# Editing a nanobody against a Methyloligella YARHG protein

The target is a YARHG domain-containing protein from Methyloligella, possibly just one domain of it.

Target sequence: MRLSATILGLGLAFGGAALSATPAAAYTCGELWWLRNQIYHANGYCFKTRNAINTFGNAGCLYDNANSMPMSTTDRDAVATIKQQERYQGCR

The binder is a 124-residue nanobody.

Starting sequence: QVQLVESGGSLVQPGGSLRLSCAASGRTAGIFDMGWFRQAPGKEREFVAAISLYFGTTNYADSAKGRFTLSRDNTKNTVYLQMNSLKPDDTAVYYCAAGIFLRSPADYDDVDYWGQGTQVTVSS

The predicted pose of the binder on its target:
Amino acid sequence: MRLSATILGLGLAFGGAALSATPAAAYTCGELWWLRNQIYHANGYCFKTRNAINTFGNAGCLYDNANSMPMSTTDRDAVATIKQQERYQGCR
Amino acid sequence: QVQLVESGGSLVQPGGSLRLSCAASGRTAGIFDMGWFRQAPGKEREFVAAISLYFGTTNYADSAKGRFTLSRDNTKNTVYLQMNSLKPDDTAVYYCAAGIFLRSPADYDDVDYWGQGTQVTVSS
């Protein structure tokens, strides 16, 4: 009398989306906001919001329109890079 | 342009310590992170550590955690990598790096400036 053990091969479909670990953001939204506005402040921007005025001040500011500031290429690229990161991580 | 000048690379025995320095000069206004990468012979350049110049927060590669400490001076133009408990696997050319976002693990592509490199050799 032969006992055949039928091994049911359970084909587990690994149909899970691979959840890649999302790297923690290196900078918080508050830090990104600070870095971007520190560049504006160094270029003489006259801040409009209470939070920015309280943080950086407006003493000696020169420009009411951020698009009118004579920023260097390096500063423009840094601002653009920071804005892109703010969008990526859902900052306001 | 920013120039990065490294120093401190040397030959040391296993278990030894070294301190690397990197000084930045030039137009540093758009530089927010500084750090270190390394390249061993026959391998790709890999992230070691980076620090935020304005906030002082750090990120370390797993191979560096607990053994290496990255710090900055008060002027924010110089960073130091203190390397303790050195192992033969730490043998590499160490490159200073600077840019906007180096504390993220992702990216050689985010490095704006590289130093020339300093050799660290860990051998008996």
């Amino acid at each position: 009398m032969r006992l055949s053990a039928t091994i049911l091969g359970l084909g587990l479909a690994f149909g899970g989306a691979a959840l890649s670990a999302t790297p923690a953001a290196a900078y918080t939204c508050g830090e990104l906001w600070w870095l971007r506005n520190q560049i504006y402040h160094a270029n003489g921007y006259c801040f409009k919001t209470r939070n920015a005025i309280n943080t950086f001040g407006n003493a000696g500011c020169l420009y009411d329109n951020a698009n009118s500031m004579p920023m260097s290429t390096t500063d423009r690229d840094a601002v653009a890079t920071i804005k892109q990161q703010e969008r990526y991580q859902g900052c306001r | 342009q920013v120039q990065l000048v490294e120093s401190g690379g040397s030959l040391v025995q296993p278990g030894g310590s070294l301190r690397l320095s990197c000084a930045a000069s030039g137009r540093t206004a758009g530089i927010f992170d500084m750090g270190w990468f390394r390249q061993a012979p026959g391998k790709e350049r890999e992230f070691v550590a980076a620090i935020s110049l304005y906030f002082g927060t750090t990120n370390y590669a797993d191979s560096a955690k607990g053994r290496f400490t990255l710090s900055r001076d008060n002027t924010k133009n110089t960073v130091y990598l203190q390397m303790n408990s050195l192992k033969p696997d730490d043998t590499a050319v160490y490159y200073c790096a600077a840019g906007i976002f180096l504390r993220s693990p992702a990216d050689y592509d985010d490095v704006d400036y590289w130093g020339q490199g300093t050799q660290v050799t860990v051998s008996s």

Numbering runs sequentially along each chain, not by an antibody scheme. The target's site comprises helical residues from E31 to A42 and from T74 to Q85, plus loop residues A26, Y27 and S72. Nothing here is measured: structures and binding changes alike are computed. Each mutant is made from, and compared with, the best design so far, called the template.

## 1. I31V/Y54F/A106R

Is I31V/Y54F/A106R predicted to improve binding, or to be a liability?

Result: It improves predicted binding and becomes the template. In CDR3, R106 hydrogen-bonds to target Q85 and rests against Y88, where alanine had no steady contact. CDR2 position 54 keeps target W34 and L35 without its hydroxyl, and CDR1 position 31 stays unengaged. Arginine's reach may explain the gain, but no edit is tested alone.

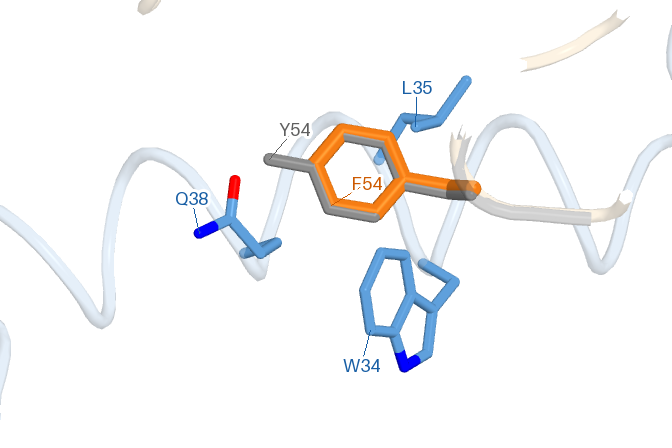
Y54F beside target W34, L35 and Q38, with the old side chain gray, the new one orange and target residues blue. These views use one predicted model apiece and draw its polar contacts as dashes; only those that persist from model to model count as bonds in the text.

## 2. A29L/F32R

Is the predicted effect of A29L/F32R on affinity positive, negative or null?

Result: Strongly negative, with no reliable pose. In the template's CDR1, A29 grazes target D75, while F32 lies against L35, I39 and A78. A charged arginine probably suits that nonpolar patch poorly, though leucine's bulk may also matter.

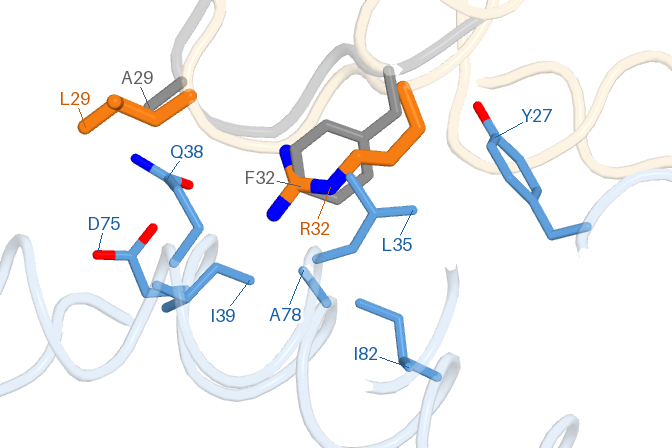
F32R and A29L laid onto the template's pose, near target L35, I39, D75 and A78.

## 3. I100M/F101T/R103L

Does the I100M/F101T/R103L mutant retain less predicted affinity than the template?

Result: Yes, far less. F101 touched target Y27, L32, T81, I82 and Q85, whereas threonine holds none steadily. M100 keeps target A78 but loses T81, and L103 cannot make arginine's hydrogen bond to the target's A26 backbone. The pose shifts, and a new bond from the binder's A29 backbone to target Q38 apparently cannot offset the weakened CDR3.

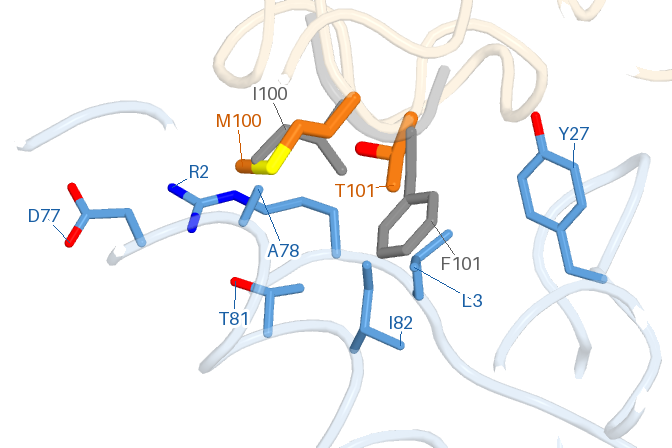
F101T and I100M near target Y27, A78, T81 and I82.

## 4. F55L/R103L

In what direction, if any, would F55L/R103L move predicted binding?

Result: Sharply downward. L55 touches the same target residues as phenylalanine: Y27, E31, W34 and L35. L103 stays against target A26 and Y27 but lacks the hydrogen bond to A26. That lost bond, or leucine covering the aromatic patch less fully, could be responsible.

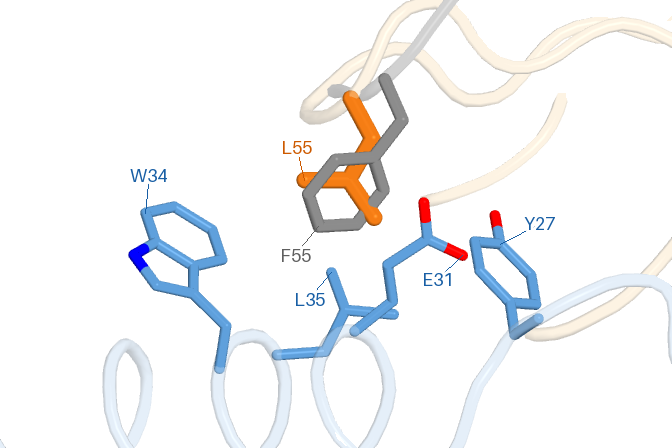
F55L among target Y27, E31, W34 and L35.

## 5. F32V/F101L/D110N

Does F32V/F101L/D110N help predicted binding, or hurt it?

Result: It helps, and becomes the template. V32 keeps only target L35, L101 gives up L32 and I82, and N110 just brushes T81. But the pose shifts: binder T28 now meets target T74 and hydrogen-bonds to D75, and the A29 backbone bonds to target Q38, while R106 leaves Y88. Smaller nonpolar side chains may let CDR1 settle closer.

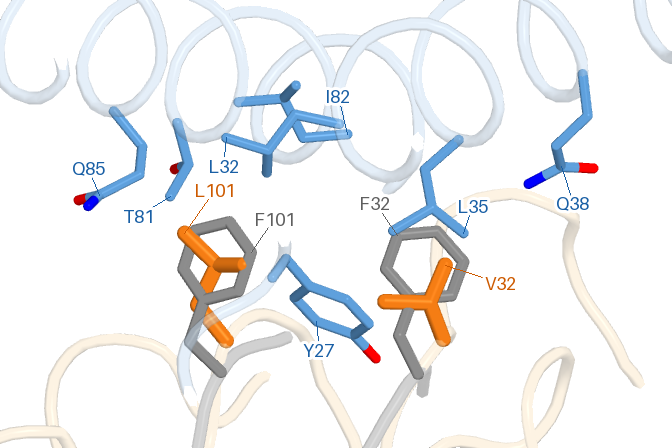
F101L and F32V near target Y27, L35, T81 and Q85.

## 6. G30Y/F54T

Is the computed effect of G30Y/F54T on affinity positive, negative or null?

Result: Strongly negative. Tyrosine leans on target D75, replacing glycine's backbone hydrogen bond to it. T54 keeps target W34 but loses L35 and Q38. The pose shifts, and although CDR3 gains contacts, binder T28 and A29 lose their hydrogen bonds. Position 30 may have little room for a side chain.

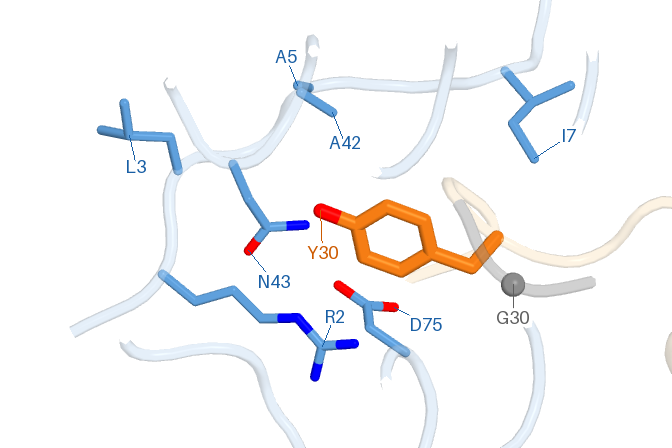
G30Y near target A42, N43 and D75, with the old binder laid onto the new pose.

## 7. D33Y/I100Y/N110H

Does D33Y/I100Y/N110H leave less predicted affinity than the template has?

Result: Yes, far less, and no dependable pose emerges. In the template, D33 hydrogen-bonds to target Y27, I100 sits on A78, T81 and I82, and N110 skims T81. Large rings at 33 and 100 could crowd both contact points.

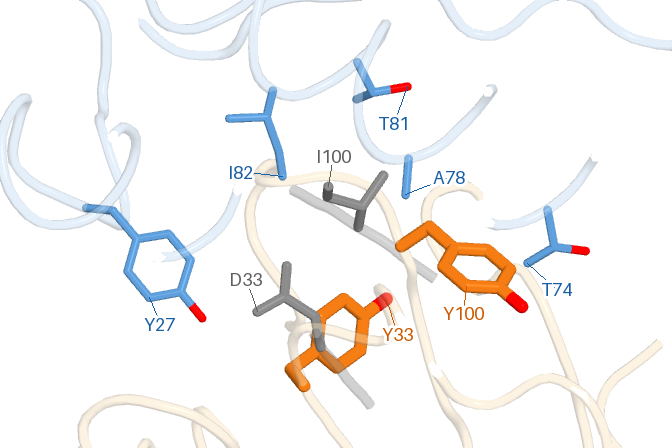
I100Y and D33Y near target Y27, A78, T81 and I82.

## 8. A29R/F55I/I100E

Which way, if any, would A29R/F55I/I100E move predicted binding?

Result: Steeply downward, with the pose left uncertain. Arginine replaces a small residue tucked against target I39, isoleucine removes the ring beside target Y27 and W34, and glutamate brings charge to the largely nonpolar patch around target A78. Any of these could be costly.

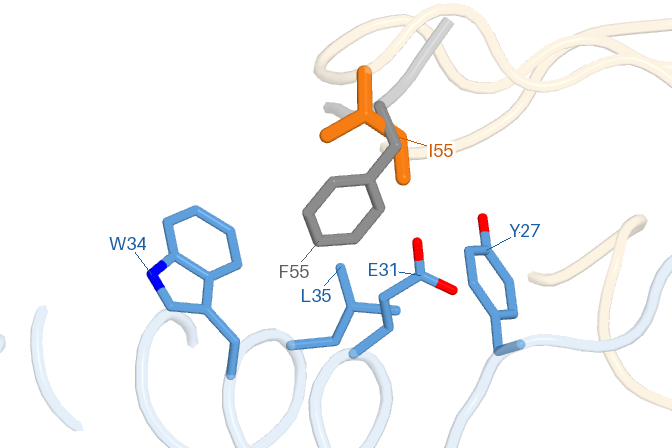
F55I laid onto the template's pose, among target Y27, E31, W34 and L35.

## 9. D33I/I100Y

Is D33I/I100Y expected to improve binding, or to be a liability?

Result: It is a major predicted liability, with no trustworthy pose. Isoleucine's side chain cannot reproduce aspartate's hydrogen bond to target Y27, and tyrosine may be too large beside target A78 and T81. This echoes mutant 7 with N110 untouched, but still does not separate positions 33 and 100.

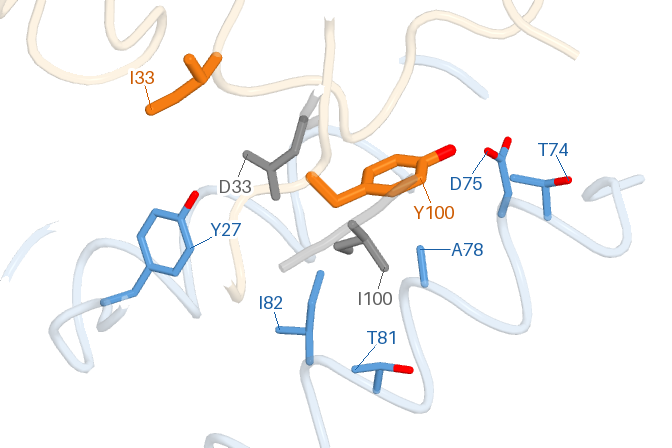
I100Y and D33I near target Y27, A78, T81 and I82.

## 10. V32I/F55M/R103E

Is V32I/F55M/R103E predicted to have a positive, negative or null effect on affinity?

Result: Strongly negative, and the placement is unresolved. V32I adds one carbon beside target L35, and R103E reverses a charge that now only grazes target A24 and A25. F55M swaps a flat ring with four target neighbors for a flexible chain, making it a plausible but unproven cause.

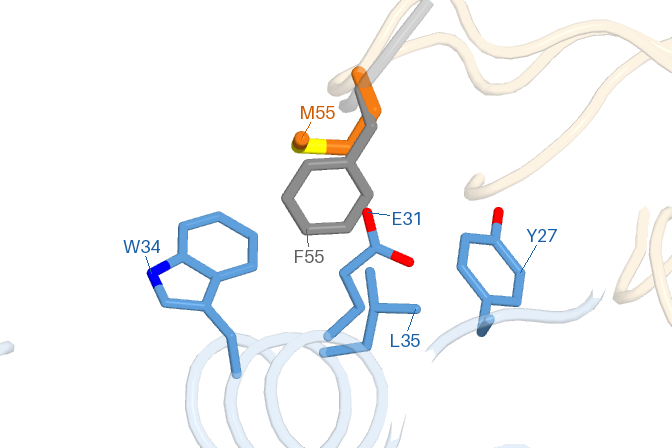
F55M laid onto the template's pose, among target Y27, E31, W34 and L35.

## 11. I100V/L101I

Does the I100V/L101I mutant retain less predicted affinity than the template?

Result: No, it holds more, and becomes the template. V100 keeps target A78 and T81 but drops I82. I101 leaves target Y27, T81 and Q85 and only brushes A26, while binder N110 settles against T81. These mostly reduced contacts do not explain the gain.

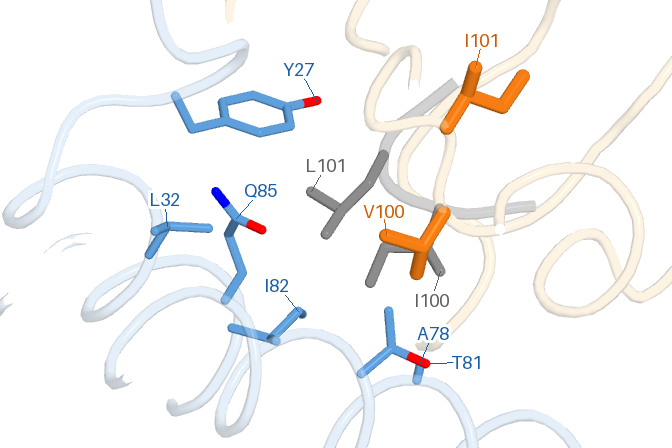
I100V and L101I near target Y27, A78, T81 and Q85.

## 12. V32G/F55A

In what direction, if any, would V32G/F55A shift modelled binding?

Result: Far downward, without a reliable pose. Both original side chains touch target L35, and F55 also meets Y27, E31 and W34. Glycine and alanine probably leave this hydrophobic surface uncovered.

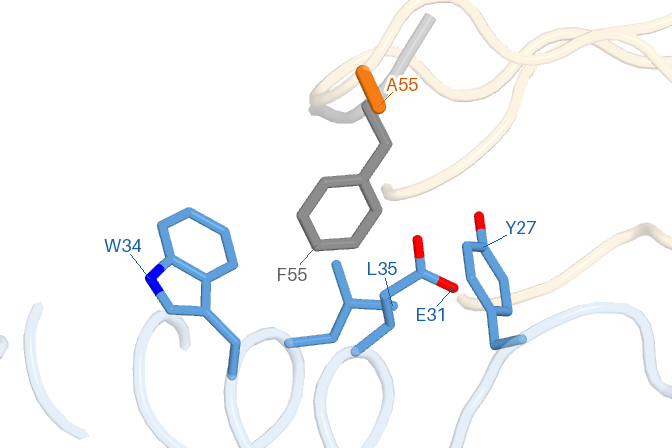
F55A laid onto the template's pose, among target Y27, E31, W34 and L35.

## 13. G30Q/L102W/R106D

Does G30Q/L102W/R106D improve predicted binding, or weaken it?

Result: It weakens it greatly. Q30 loses glycine's backbone bond to target D75. L102 lay against target Y27 and Q85, but tryptophan finds no steady contact, and D106 loses arginine's faint touch on Q84. As in mutant 6, the pose shifts and binder T28 and A29 lose hydrogen bonds, again suggesting crowding at position 30.

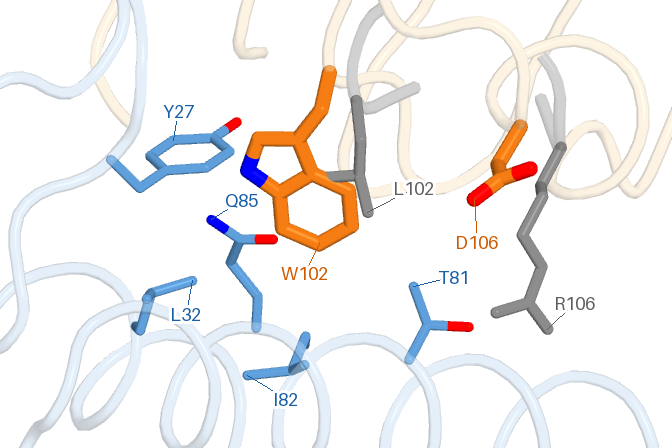
L102W and R106D near target Y27, T81 and Q85, with the old binder laid onto the new pose.

## 14. S52N/F55Y/D112E

Is the modelled effect of S52N/F55Y/D112E on affinity positive, negative or null?

Result: Negative. N52 preserves serine's hydrogen bond to target Y27. Y55 keeps target E31 and L35 but loses Y27 and W34, perhaps because its hydroxyl displaces the ring. E112 loses aspartate's hydrogen bond to target T74 and remains near the like-charged D77. Binder V100 regains target I82, apparently too little to compensate.

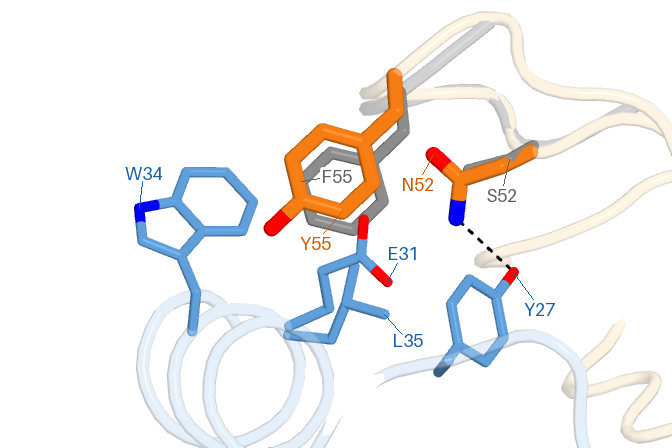
F55Y and S52N near target Y27, E31, W34 and L35.

## 15. D33N/F54H/F55L

Does D33N/F54H/F55L leave the binder with less predicted affinity than the template?

Result: Yes, far less, and no pose is convincing. D33N removes the charge from a hydrogen-bond partner of target Y27. F54H and F55L make one ring polar and remove the other, probably weakening the cover over target W34 and L35.

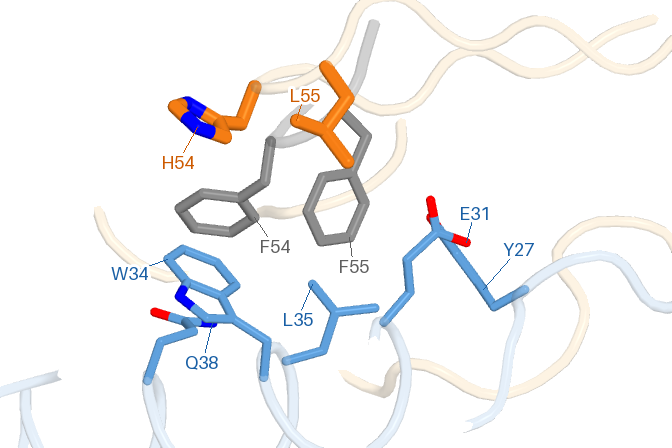
F55L and F54H laid onto the template's pose, near target Y27, W34, L35 and Q38.

## 16. F54L/F55M/L102G

Which way, if any, would F54L/F55M/L102G move predicted binding?

Result: Sharply downward, with no dependable placement. CDR2 stays hydrophobic but loses both rings over target W34 and L35, while glycine removes CDR3's leucine from target Y27 and Q85. Shape may matter here as well as hydrophobicity.

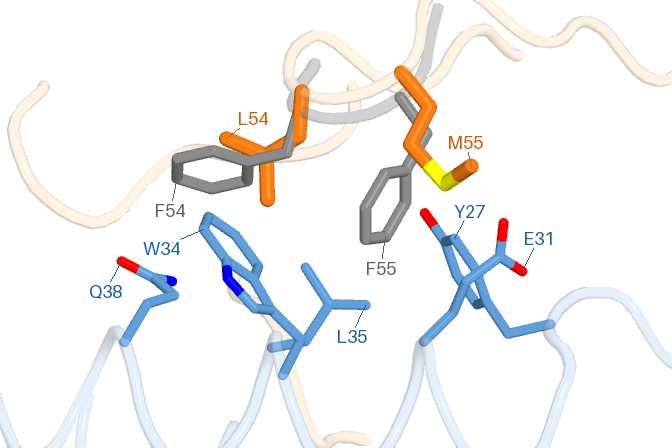
F55M and F54L laid onto the template's pose, near target Y27, W34, L35 and Q38.

## What does this target want?

The best design is mutant 11, which carries I31V/F32V/Y54F/I100V/F101I/A106R/D110N relative to the start. Its predicted binding is far better, and its modelled interface is confident.

Final sequence: QVQLVESGGSLVQPGGSLRLSCAASGRTAGVVDMGWFRQAPGKEREFVAAISLFFGTTNYADSAKGRFTLSRDNTKNTVYLQMNSLKPDDTAVYYCAAGVILRSPRDYDNVDYWGQGTQVTVSS

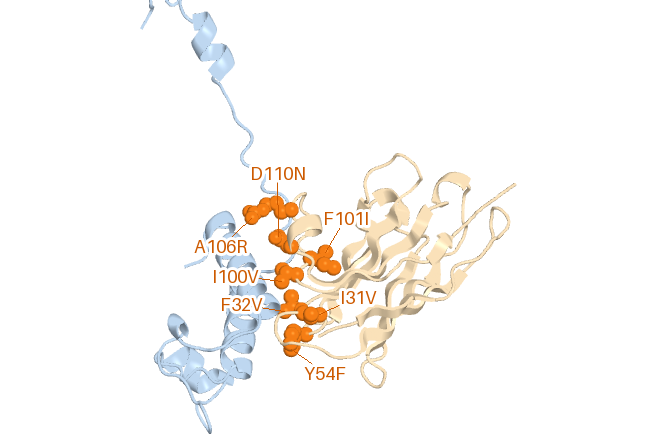
The final complex, with the target pale blue, the binder pale orange and side chains that differ from the start as orange spheres.

The predictions favor phenylalanines at binder positions 54 and 55 over target W34 and L35, with D33 and S52 hydrogen-bonding to target Y27. They favor a compact CDR1, where T28 and the backbones of A29 and G30 bond to target D75, and A29 also to Q38.

Modest nonpolar side chains suit the remaining patches: binder V32 on target L35, V100 on A78 and T81, and L102 on Y27 and Q85. Binder N110 also touches target T81, while D112 and Y113 hydrogen-bond to T74.

Since edits always come in groups, the cautions are inferences. The predictions argue against replacing binder F55 or D33, enlarging A29 or G30, placing charge at 32 or 100, and putting large rings at 100 or 102.